User: An isoleucine on a helix of the target, a BolA family transcriptional regulator from a Rickettsiales bacterium, lies where the binding loops of a nanobody meet.

The target sequence is: MLEKKRIEEILNISFAPSFLQVIDNSKDHEGHVGVKGNHGETHFYIKMNSDLFKQLNKVQMHQKVYTVLKEEFDRGLHAVQLDLN

The starting nanobody is: QVQLVESGGGLVQPGGSLRLSCAASGFTISDYIMGWFRQDPGKEREFVAALRVSRGLAAYADSVKGRFTISRDNAKNTLYLQMNNPKPEDTAVYYCARLSDVFLVRDPDDYDYWGQGTQVTVSS

This is the structural model for those sequences.
Amino acid sequence: MLEKKRIEEILNISFAPSFLQVIDNSKDHEGHVGVKGNHGETHFYIKMNSDLFKQLNKVQMHQKVYTVLKEEFDRGLHAVQLDLN
Amino acid sequence: QVQLVESGGGLVQPGGSLRLSCAASGFTISDYIMGWFRQDPGKEREFVAALRVSRGLAAYADSVKGRFTISRDNAKNTLYLQMNNPKPEDTAVYYCARLSDVFLVRDPDDYDYWGQGTQVTVSS
Repeated sequence: MLEKKRIEEILNISFAPSFLQVIDNSKDHEGHVGVKGNHGETHFYIKMNSDLFKQLNKVQMHQKVYTVLKEEFDRGLHAVQLDLN
Repeated sequence: QVQLVESGGGLVQPGGSLRLSCAASGFTISDYIMGWFRQDPGKEREFVAALRVSRGLAAYADSVKGRFTISRDNAKNTLYLQMNNPKPEDTAVYYCARLSDVFLVRDPDDYDYWGQGTQVTVSS
């Protein structure tokens, strides 16, 4: 919950999105015994529309988001799935 | 020439309140992300809060969430930090800054203009 709210706050101020959806999928990656080797992963889905992306291609958009979230990756954010427009 | 002038610092009791101001000149703050940082002697500057001024979108350090509020008055071209329920650990010199064209709102190295600072002392 706190990680989700922090991610939303960072993305809102950085990209001023017209649409933002952040879904915490971390529980879906906690496994039973057979998948426990992948546990501890923080995993988020992010859908975001921003006018700041209008002059960027998809690779540039992804790079900007990874740059903006660098401190969160350093804190333990493991993976994000991005849907940027 | 860009200038940022902080004011409003001083001595405050725990549980009280204080409002810092940052008067900007040479640019329009509503075109930028503006930030507040603080620093103890011998330490690095610490992120406190930032505001995308035109949209009123804010980010806060975890240590100040729910106690401090960043805001602005666009007509006065002035940024504010409302400090409610201050604690002794909030004692520091507070700086107002303008973010350059990068996106790292919490990194002081990405801010291109800084004020002179205003001292806030929270008594123990």

Numbering runs sequentially along each chain, with no antibody scheme. What does the interface look like?

Advisor: All structures and binding effects here are computed, not measured. That isoleucine is target I13, which the nanobody covers with I33 in CDR1, A59 in CDR2 and V105 in CDR3. Nearby, binder R52 hydrogen-bonds to the backbone of target I13 and S14. Each step is compared with the parent sequence, the best design so far.

User: Is R55D with A59W a gain or a loss for binding?

Advisor: A large predicted loss, so the parent sequence stays. In CDR2, R55 hydrogen-bonds to the backbone of target A16, and A59 rests on target E9 and I13. The variant has no reliable pose. Tryptophan may be too bulky here, though the charge reversal could also matter.

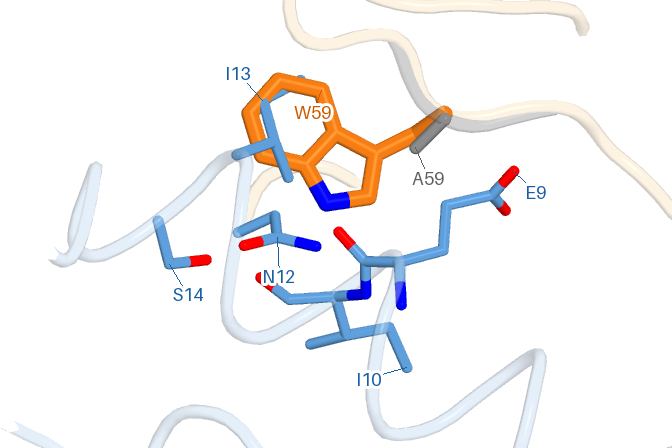
A59W laid onto the parent pose near target E9 and I13, with the old side chain gray, the new one orange and target residues blue. Here and below, any dashes link polar atoms that lie close in one sampled model; a bond that most other predictions lack is treated as absent in the text.

User: How does L57Y with F103R rank?

Advisor: Above the parent sequence in predicted binding, so both edits carry forward. In CDR2, Y57 keeps leucine's contact with target N12 and trades A16 for I13. In CDR3, R103 gives up phenylalanine's packing on target K64 and V68, but binder D101 gains a salt bridge to K64 and V102 reaches target F15. Neither edit can be credited alone.

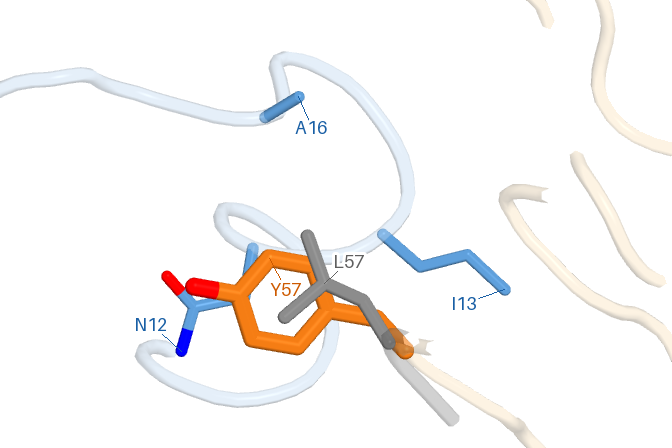
L57Y beside target N12, I13 and A16.

User: Is A58F with R106N likely to harm binding?

Advisor: Yes, it is predicted to be harmful and is dropped. Position 58 in CDR2 only grazes target I13 with either side chain. In CDR3, N106 turns a faint contact with target E71 into a hydrogen bond, but removing a positive charge near that glutamate may cost more.

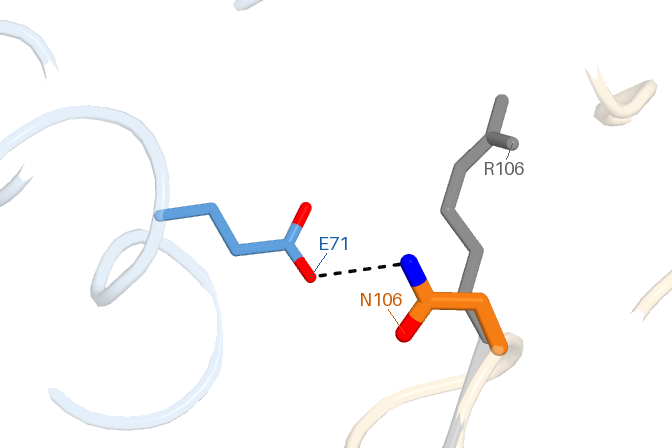
R106N beside target E71.

User: What does A58R with D101E do to affinity?

Advisor: It lowers predicted affinity, so neither edit stays. R58 brushes target I13 just as alanine does. E101 loses aspartate's salt bridge to target K64 despite keeping the charge, perhaps because the longer side chain misplaces it.

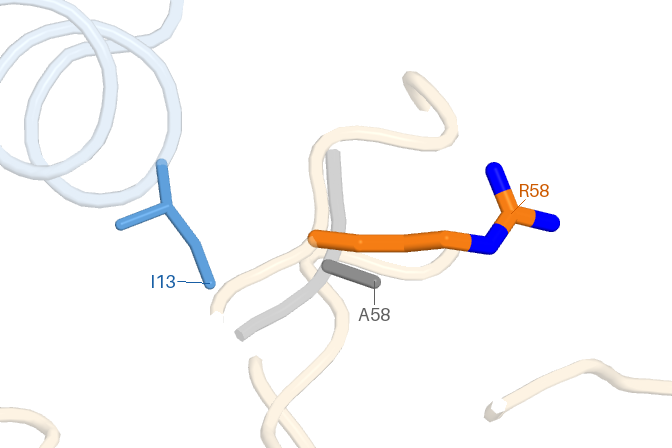
A58R beside target I13.

User: What would you expect V105S with R106I to do to binding strength?

Advisor: Probably weaken it greatly, leaving the parent sequence in place. V105 packs against target I13 and R106 skims E71, whereas the variant finds no dependable pose. Serine plausibly covers isoleucine poorly, and I106 offers glutamate no countercharge.

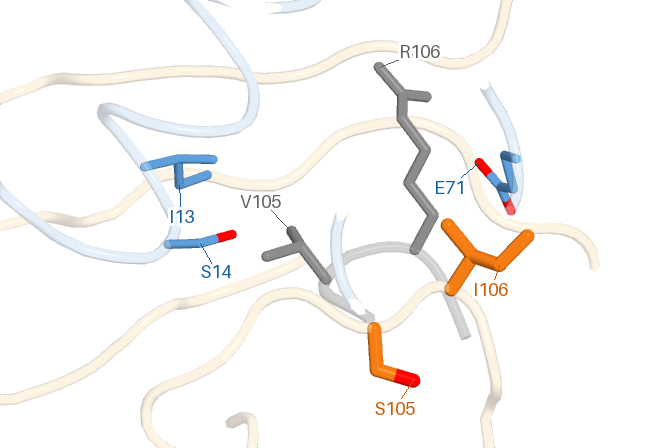
V105S and R106I with target I13, S14 and E71.

User: Is R103Y with D110G a gain or a loss?

Advisor: A large predicted gain, and this becomes the parent sequence. Where arginine hardly touches the target, Y103 lies against target F15, L52, K64 and V68, a largely hydrophobic patch that should suit a ring. Position 110 in CDR3 has no steady contact either way, though glycine could change the loop's shape. The pose shifts: binder D101 loses target K64, while framework D62 and K65 form salt bridges to target R75 and E9, respectively.

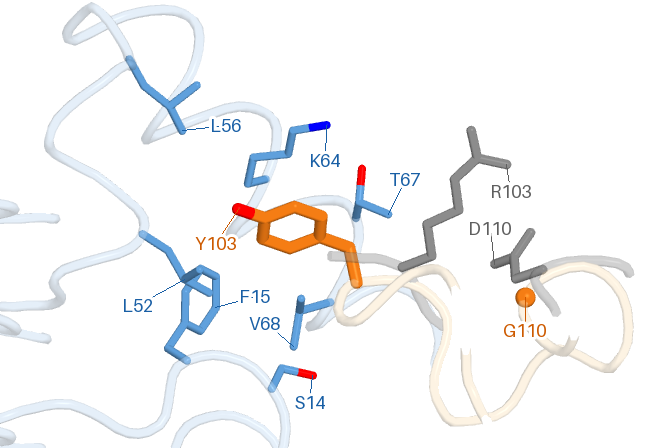
R103Y and D110G, with target F15, L52, K64 and V68.

User: Where does A58S with A59V rank?

Advisor: Above the parent sequence in the predictions, and both edits are kept. S58, like alanine, only skims the target. V59 extends alanine's contact with target I13 to E9 and I10, suggesting that a small branched side chain fills the space along this helix.

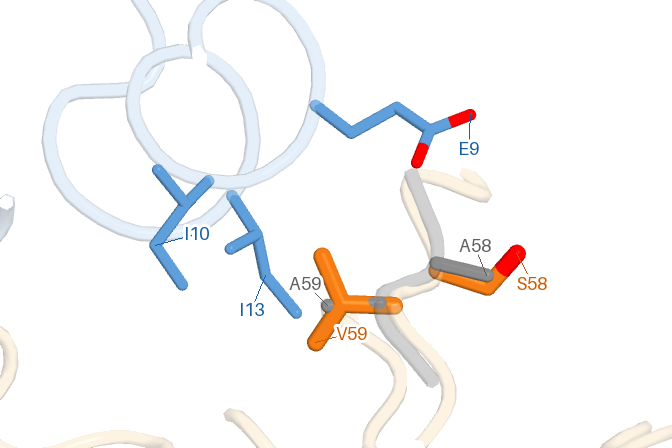
A59V and A58S with target E9, I10 and I13.

User: Is S58G with R106Q likely to be harmful?

Advisor: Yes, severely so in the predictions, and it is set aside. In the current parent sequence, R106 packs on target I10 and E71, hydrogen-bonds to the V68 backbone and forms salt bridges with E71 and E72. Neutral Q106 holds only E71, a plausible reason for the loss. G58 loses serine's faint contact, the pose moves, and binder D62 loses its salt bridges to target R6 and R75.

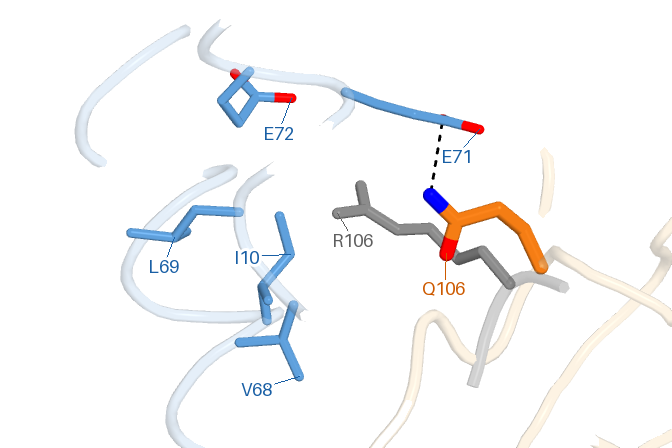
R106Q with target I10, V68, E71 and E72.

User: Tell me what I33T with V105Y does to affinity.

Advisor: Predicted affinity falls, and the parent sequence stands. T33 still meets target I13, and Y105 keeps valine's contacts with I10 and I13. However, binder V59 and R106 both lose target I10, so the larger ring may be crowding its neighbors.

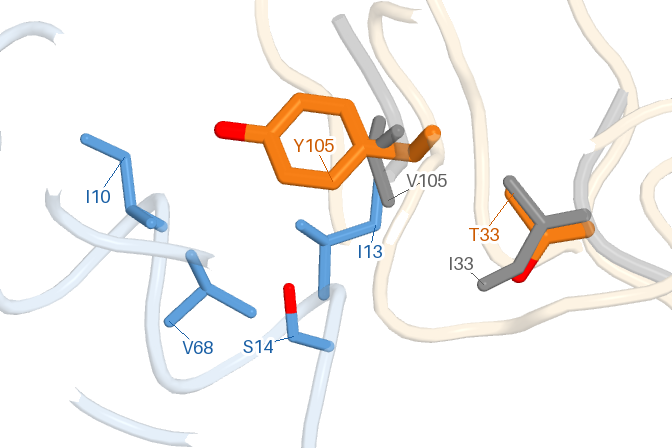
V105Y and I33T with target I10 and I13.

User: What should I33V with L51G do to binding strength?

Advisor: Probably weaken it, so it is not kept. V33 still packs on target I13, which position 51 in CDR2 only grazes before and after. Binder R52 loses its bond to the target S14 backbone, and framework salt bridges to target R6 and E9 disappear. The smaller side chains may support CDR2 less well.

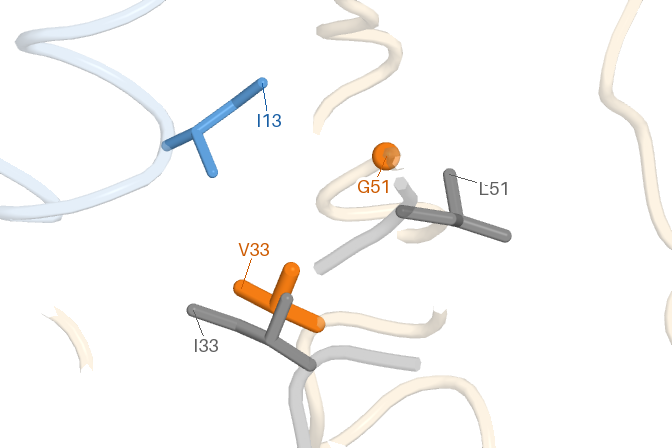
I33V and L51G near target I13.

User: Would you call I33L with R52Q a gain or a loss?

Advisor: A large predicted loss, so both edits go. L33 maintains contact with target I13. Arginine at 52 bonds to the backbone of target I13 and S14 and packs on A16, but glutamine merely brushes I13. It may lack the reach and charge to engage carbonyls at the helix end.

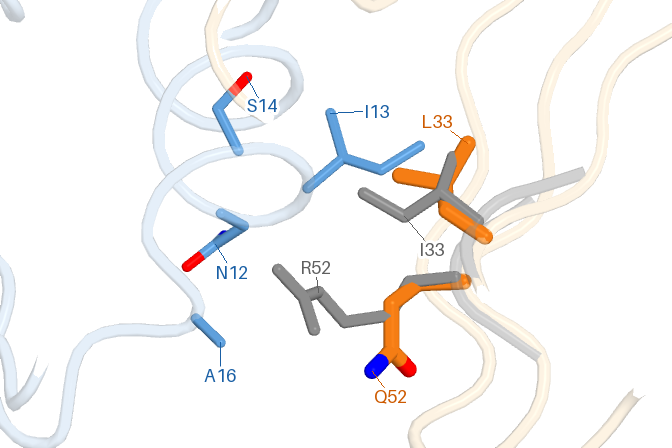
R52Q and I33L with target I13, S14 and A16.

User: How does R55Y with V59A rank?

Advisor: Far below the parent sequence in predicted binding, and it is discarded. Y55 packs on target A16, which arginine now only skims, but A59 gives up valine's contacts with target E9 and I10. Binder V105 also loses target I10, and R106 loses its bonds to target V68 and E72, suggesting a wider loosening.

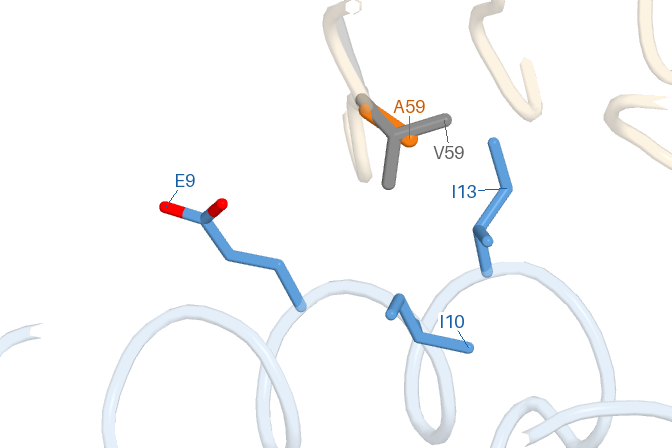
V59A with target E9, I10 and I13.

User: Is Y57I with V59A likely to hurt binding?

Advisor: Yes, the prediction is weaker binding, so Y57 and V59 stay. I57 touches target N12 and I13 as tyrosine does. A59 again fails to reach target I10, which supports a role for valine's extra bulk. Binder R106 gains a salt bridge to target E9 but sits near the like-charged target R75.

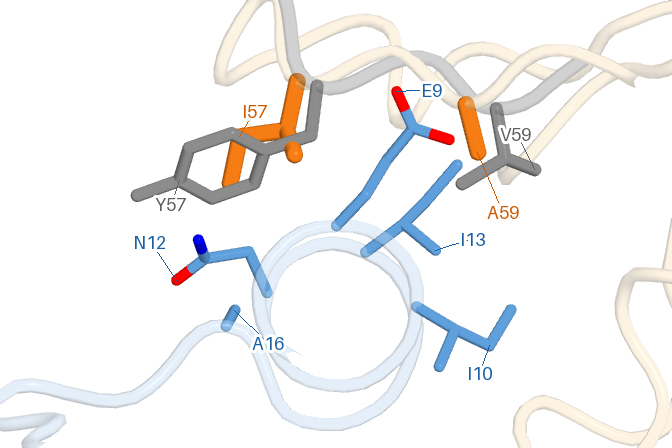
Y57I and V59A with target E9, I10, N12 and I13.

User: What does R52Q with V102I do to affinity?

Advisor: It lowers predicted affinity and is not adopted. Q52 packs on target I13 but again lacks arginine's hydrogen bonds. I102 keeps valine's backbone bond to target S14 and reaches target L52, while binder Y103 loses that leucine, so the new contact looks like an exchange.

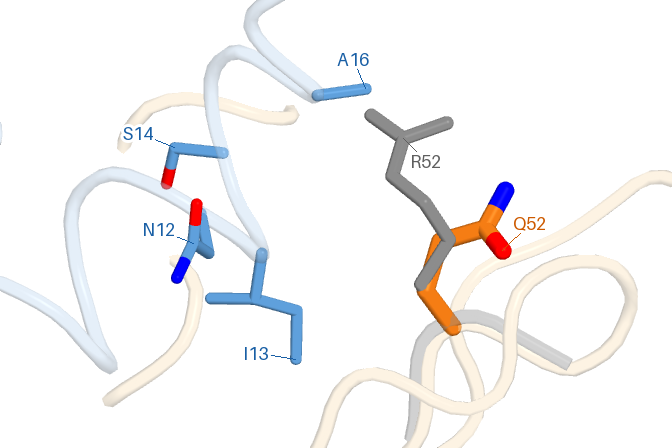
R52Q with target I13, S14 and A16.

User: What do you expect A50S with V102R to do to binding strength?

Advisor: Probably weaken it, so the parent sequence is unchanged. Position 50 in CDR2 scarcely meets target I13 either way. R102 keeps the backbone bond to target S14 and, like isoleucine, takes over target L52 from binder Y103. Larger side chains here may compete with the tyrosine.

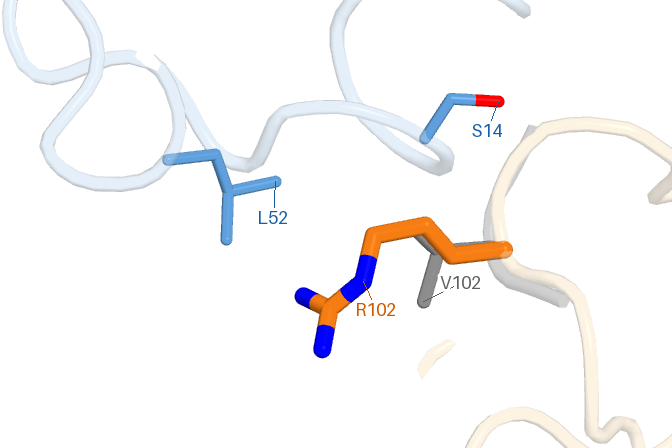
V102R with target S14 and L52.

User: Is R52Y with V102R a gain or a loss?

Advisor: A predicted loss, and neither edit carries forward. Y52 rests on target I13 without arginine's bonds to the target backbone. R102 adds a hydrogen bond to the target S14 backbone, apparently too little to compensate, and binder Y103 once more loses target L52.

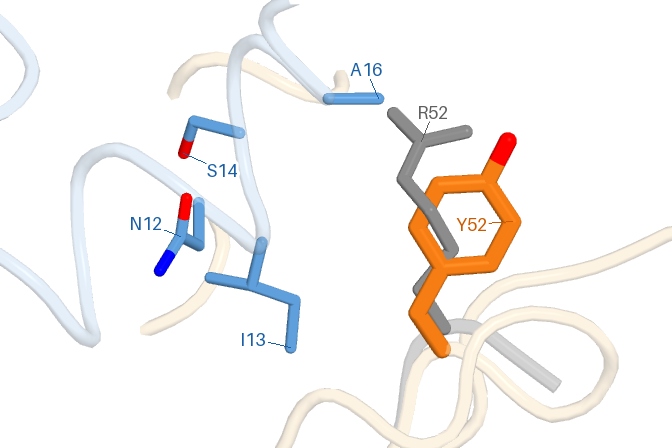
R52Y with target I13, S14 and A16.

User: Where does I33Q with R55F rank?

Advisor: Far below the parent sequence by prediction, so it is dropped. I33 packs on target I13, and R55 lightly touches target A16 and P17. The variant has no trustworthy pose, so contacts cannot explain the result, though polar glutamine may be a poor partner for I13.

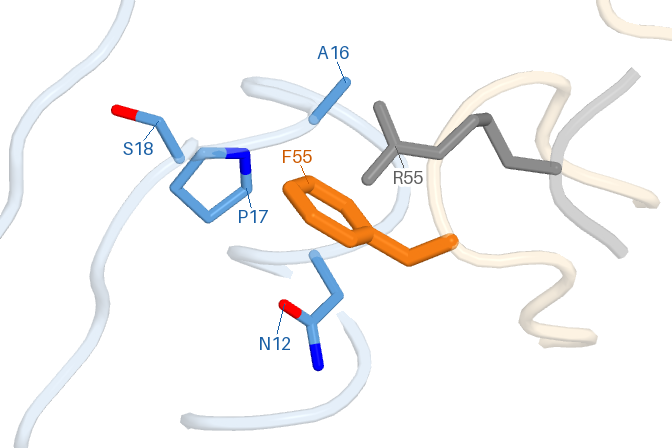
R55F laid onto the parent pose near target A16 and P17.

User: Is I33K with Y103L likely to be harmful?

Advisor: Yes, strongly so in the predictions, and both are rejected. K33 still packs on target I13 and adds a bond to its backbone, while binder R52 switches its bonding from target I13 and S14 to N12. L103 keeps target F15, K64 and V68 but misses L52, perhaps lacking tyrosine's reach.

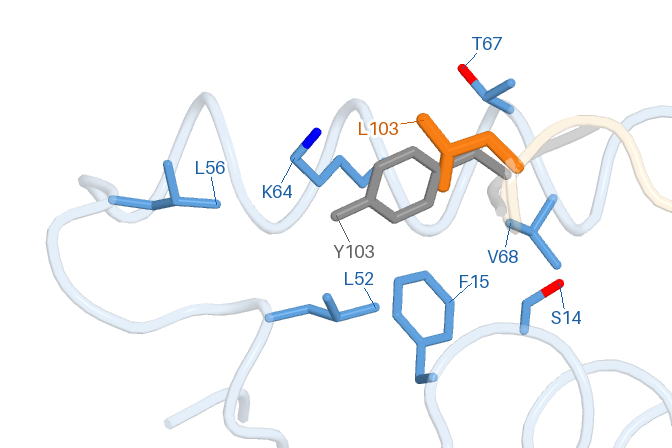
Y103L with target F15, L52, K64 and V68.

User: Tell me what I33G with R52Y does to affinity.

Advisor: It sharply lowers predicted affinity, and the parent sequence stays. No convincing pose emerges once I33's packing on target I13 and R52's hydrogen bonds are both removed. R52Y retains a pose when paired with V102R, so losing the side chain at 33 probably adds to the damage.

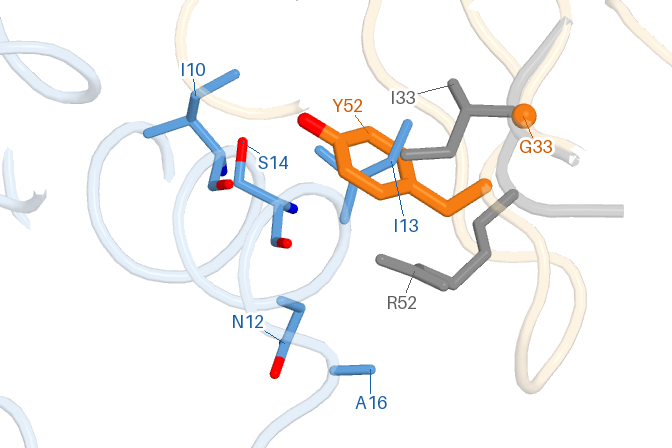
R52Y and I33G laid onto the parent pose near target I13, S14 and A16.

User: Which design is best overall?

Advisor: The one carrying L57Y, A58S, A59V, F103Y and D110G relative to the start. It is predicted to bind far better than the starting nanobody, with a confidently modelled interface.

Its sequence is: QVQLVESGGGLVQPGGSLRLSCAASGFTISDYIMGWFRQDPGKEREFVAALRVSRGYSVYADSVKGRFTISRDNAKNTLYLQMNNPKPEDTAVYYCARLSDVYLVRDPDGYDYWGQGTQVTVSS

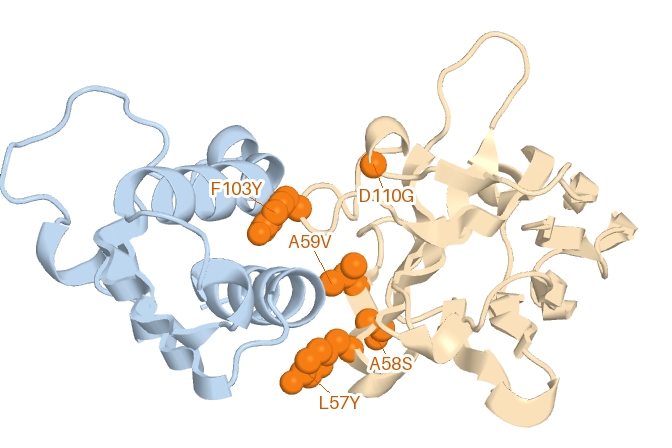
The final complex, with the target pale blue, the binder pale orange and side chains that differ from the start as orange spheres.

User: What does this target want from a binder?

Advisor: The predictions favor hydrophobic cover for target I10 and I13, supplied by binder I33, Y57, V59 and V105. They favor tyrosine at binder 103, against target F15, L52, K64 and V68, with a compact valine beside it at 102. Arginine is preferred at binder 52, for the backbone of target I13 and S14, and at 106, for target E71 and E72. Framework D62 and K65 add salt bridges, the first to target R6 and R75 and the second to E9.

Because the edits come in pairs, individual preferences remain inferences. With that limit, the predictions argue against replacing either of those arginines, shrinking I33 or making it polar, putting alanine or tryptophan at 59, putting serine or tyrosine at 105, and enlarging 102 at the expense of Y103.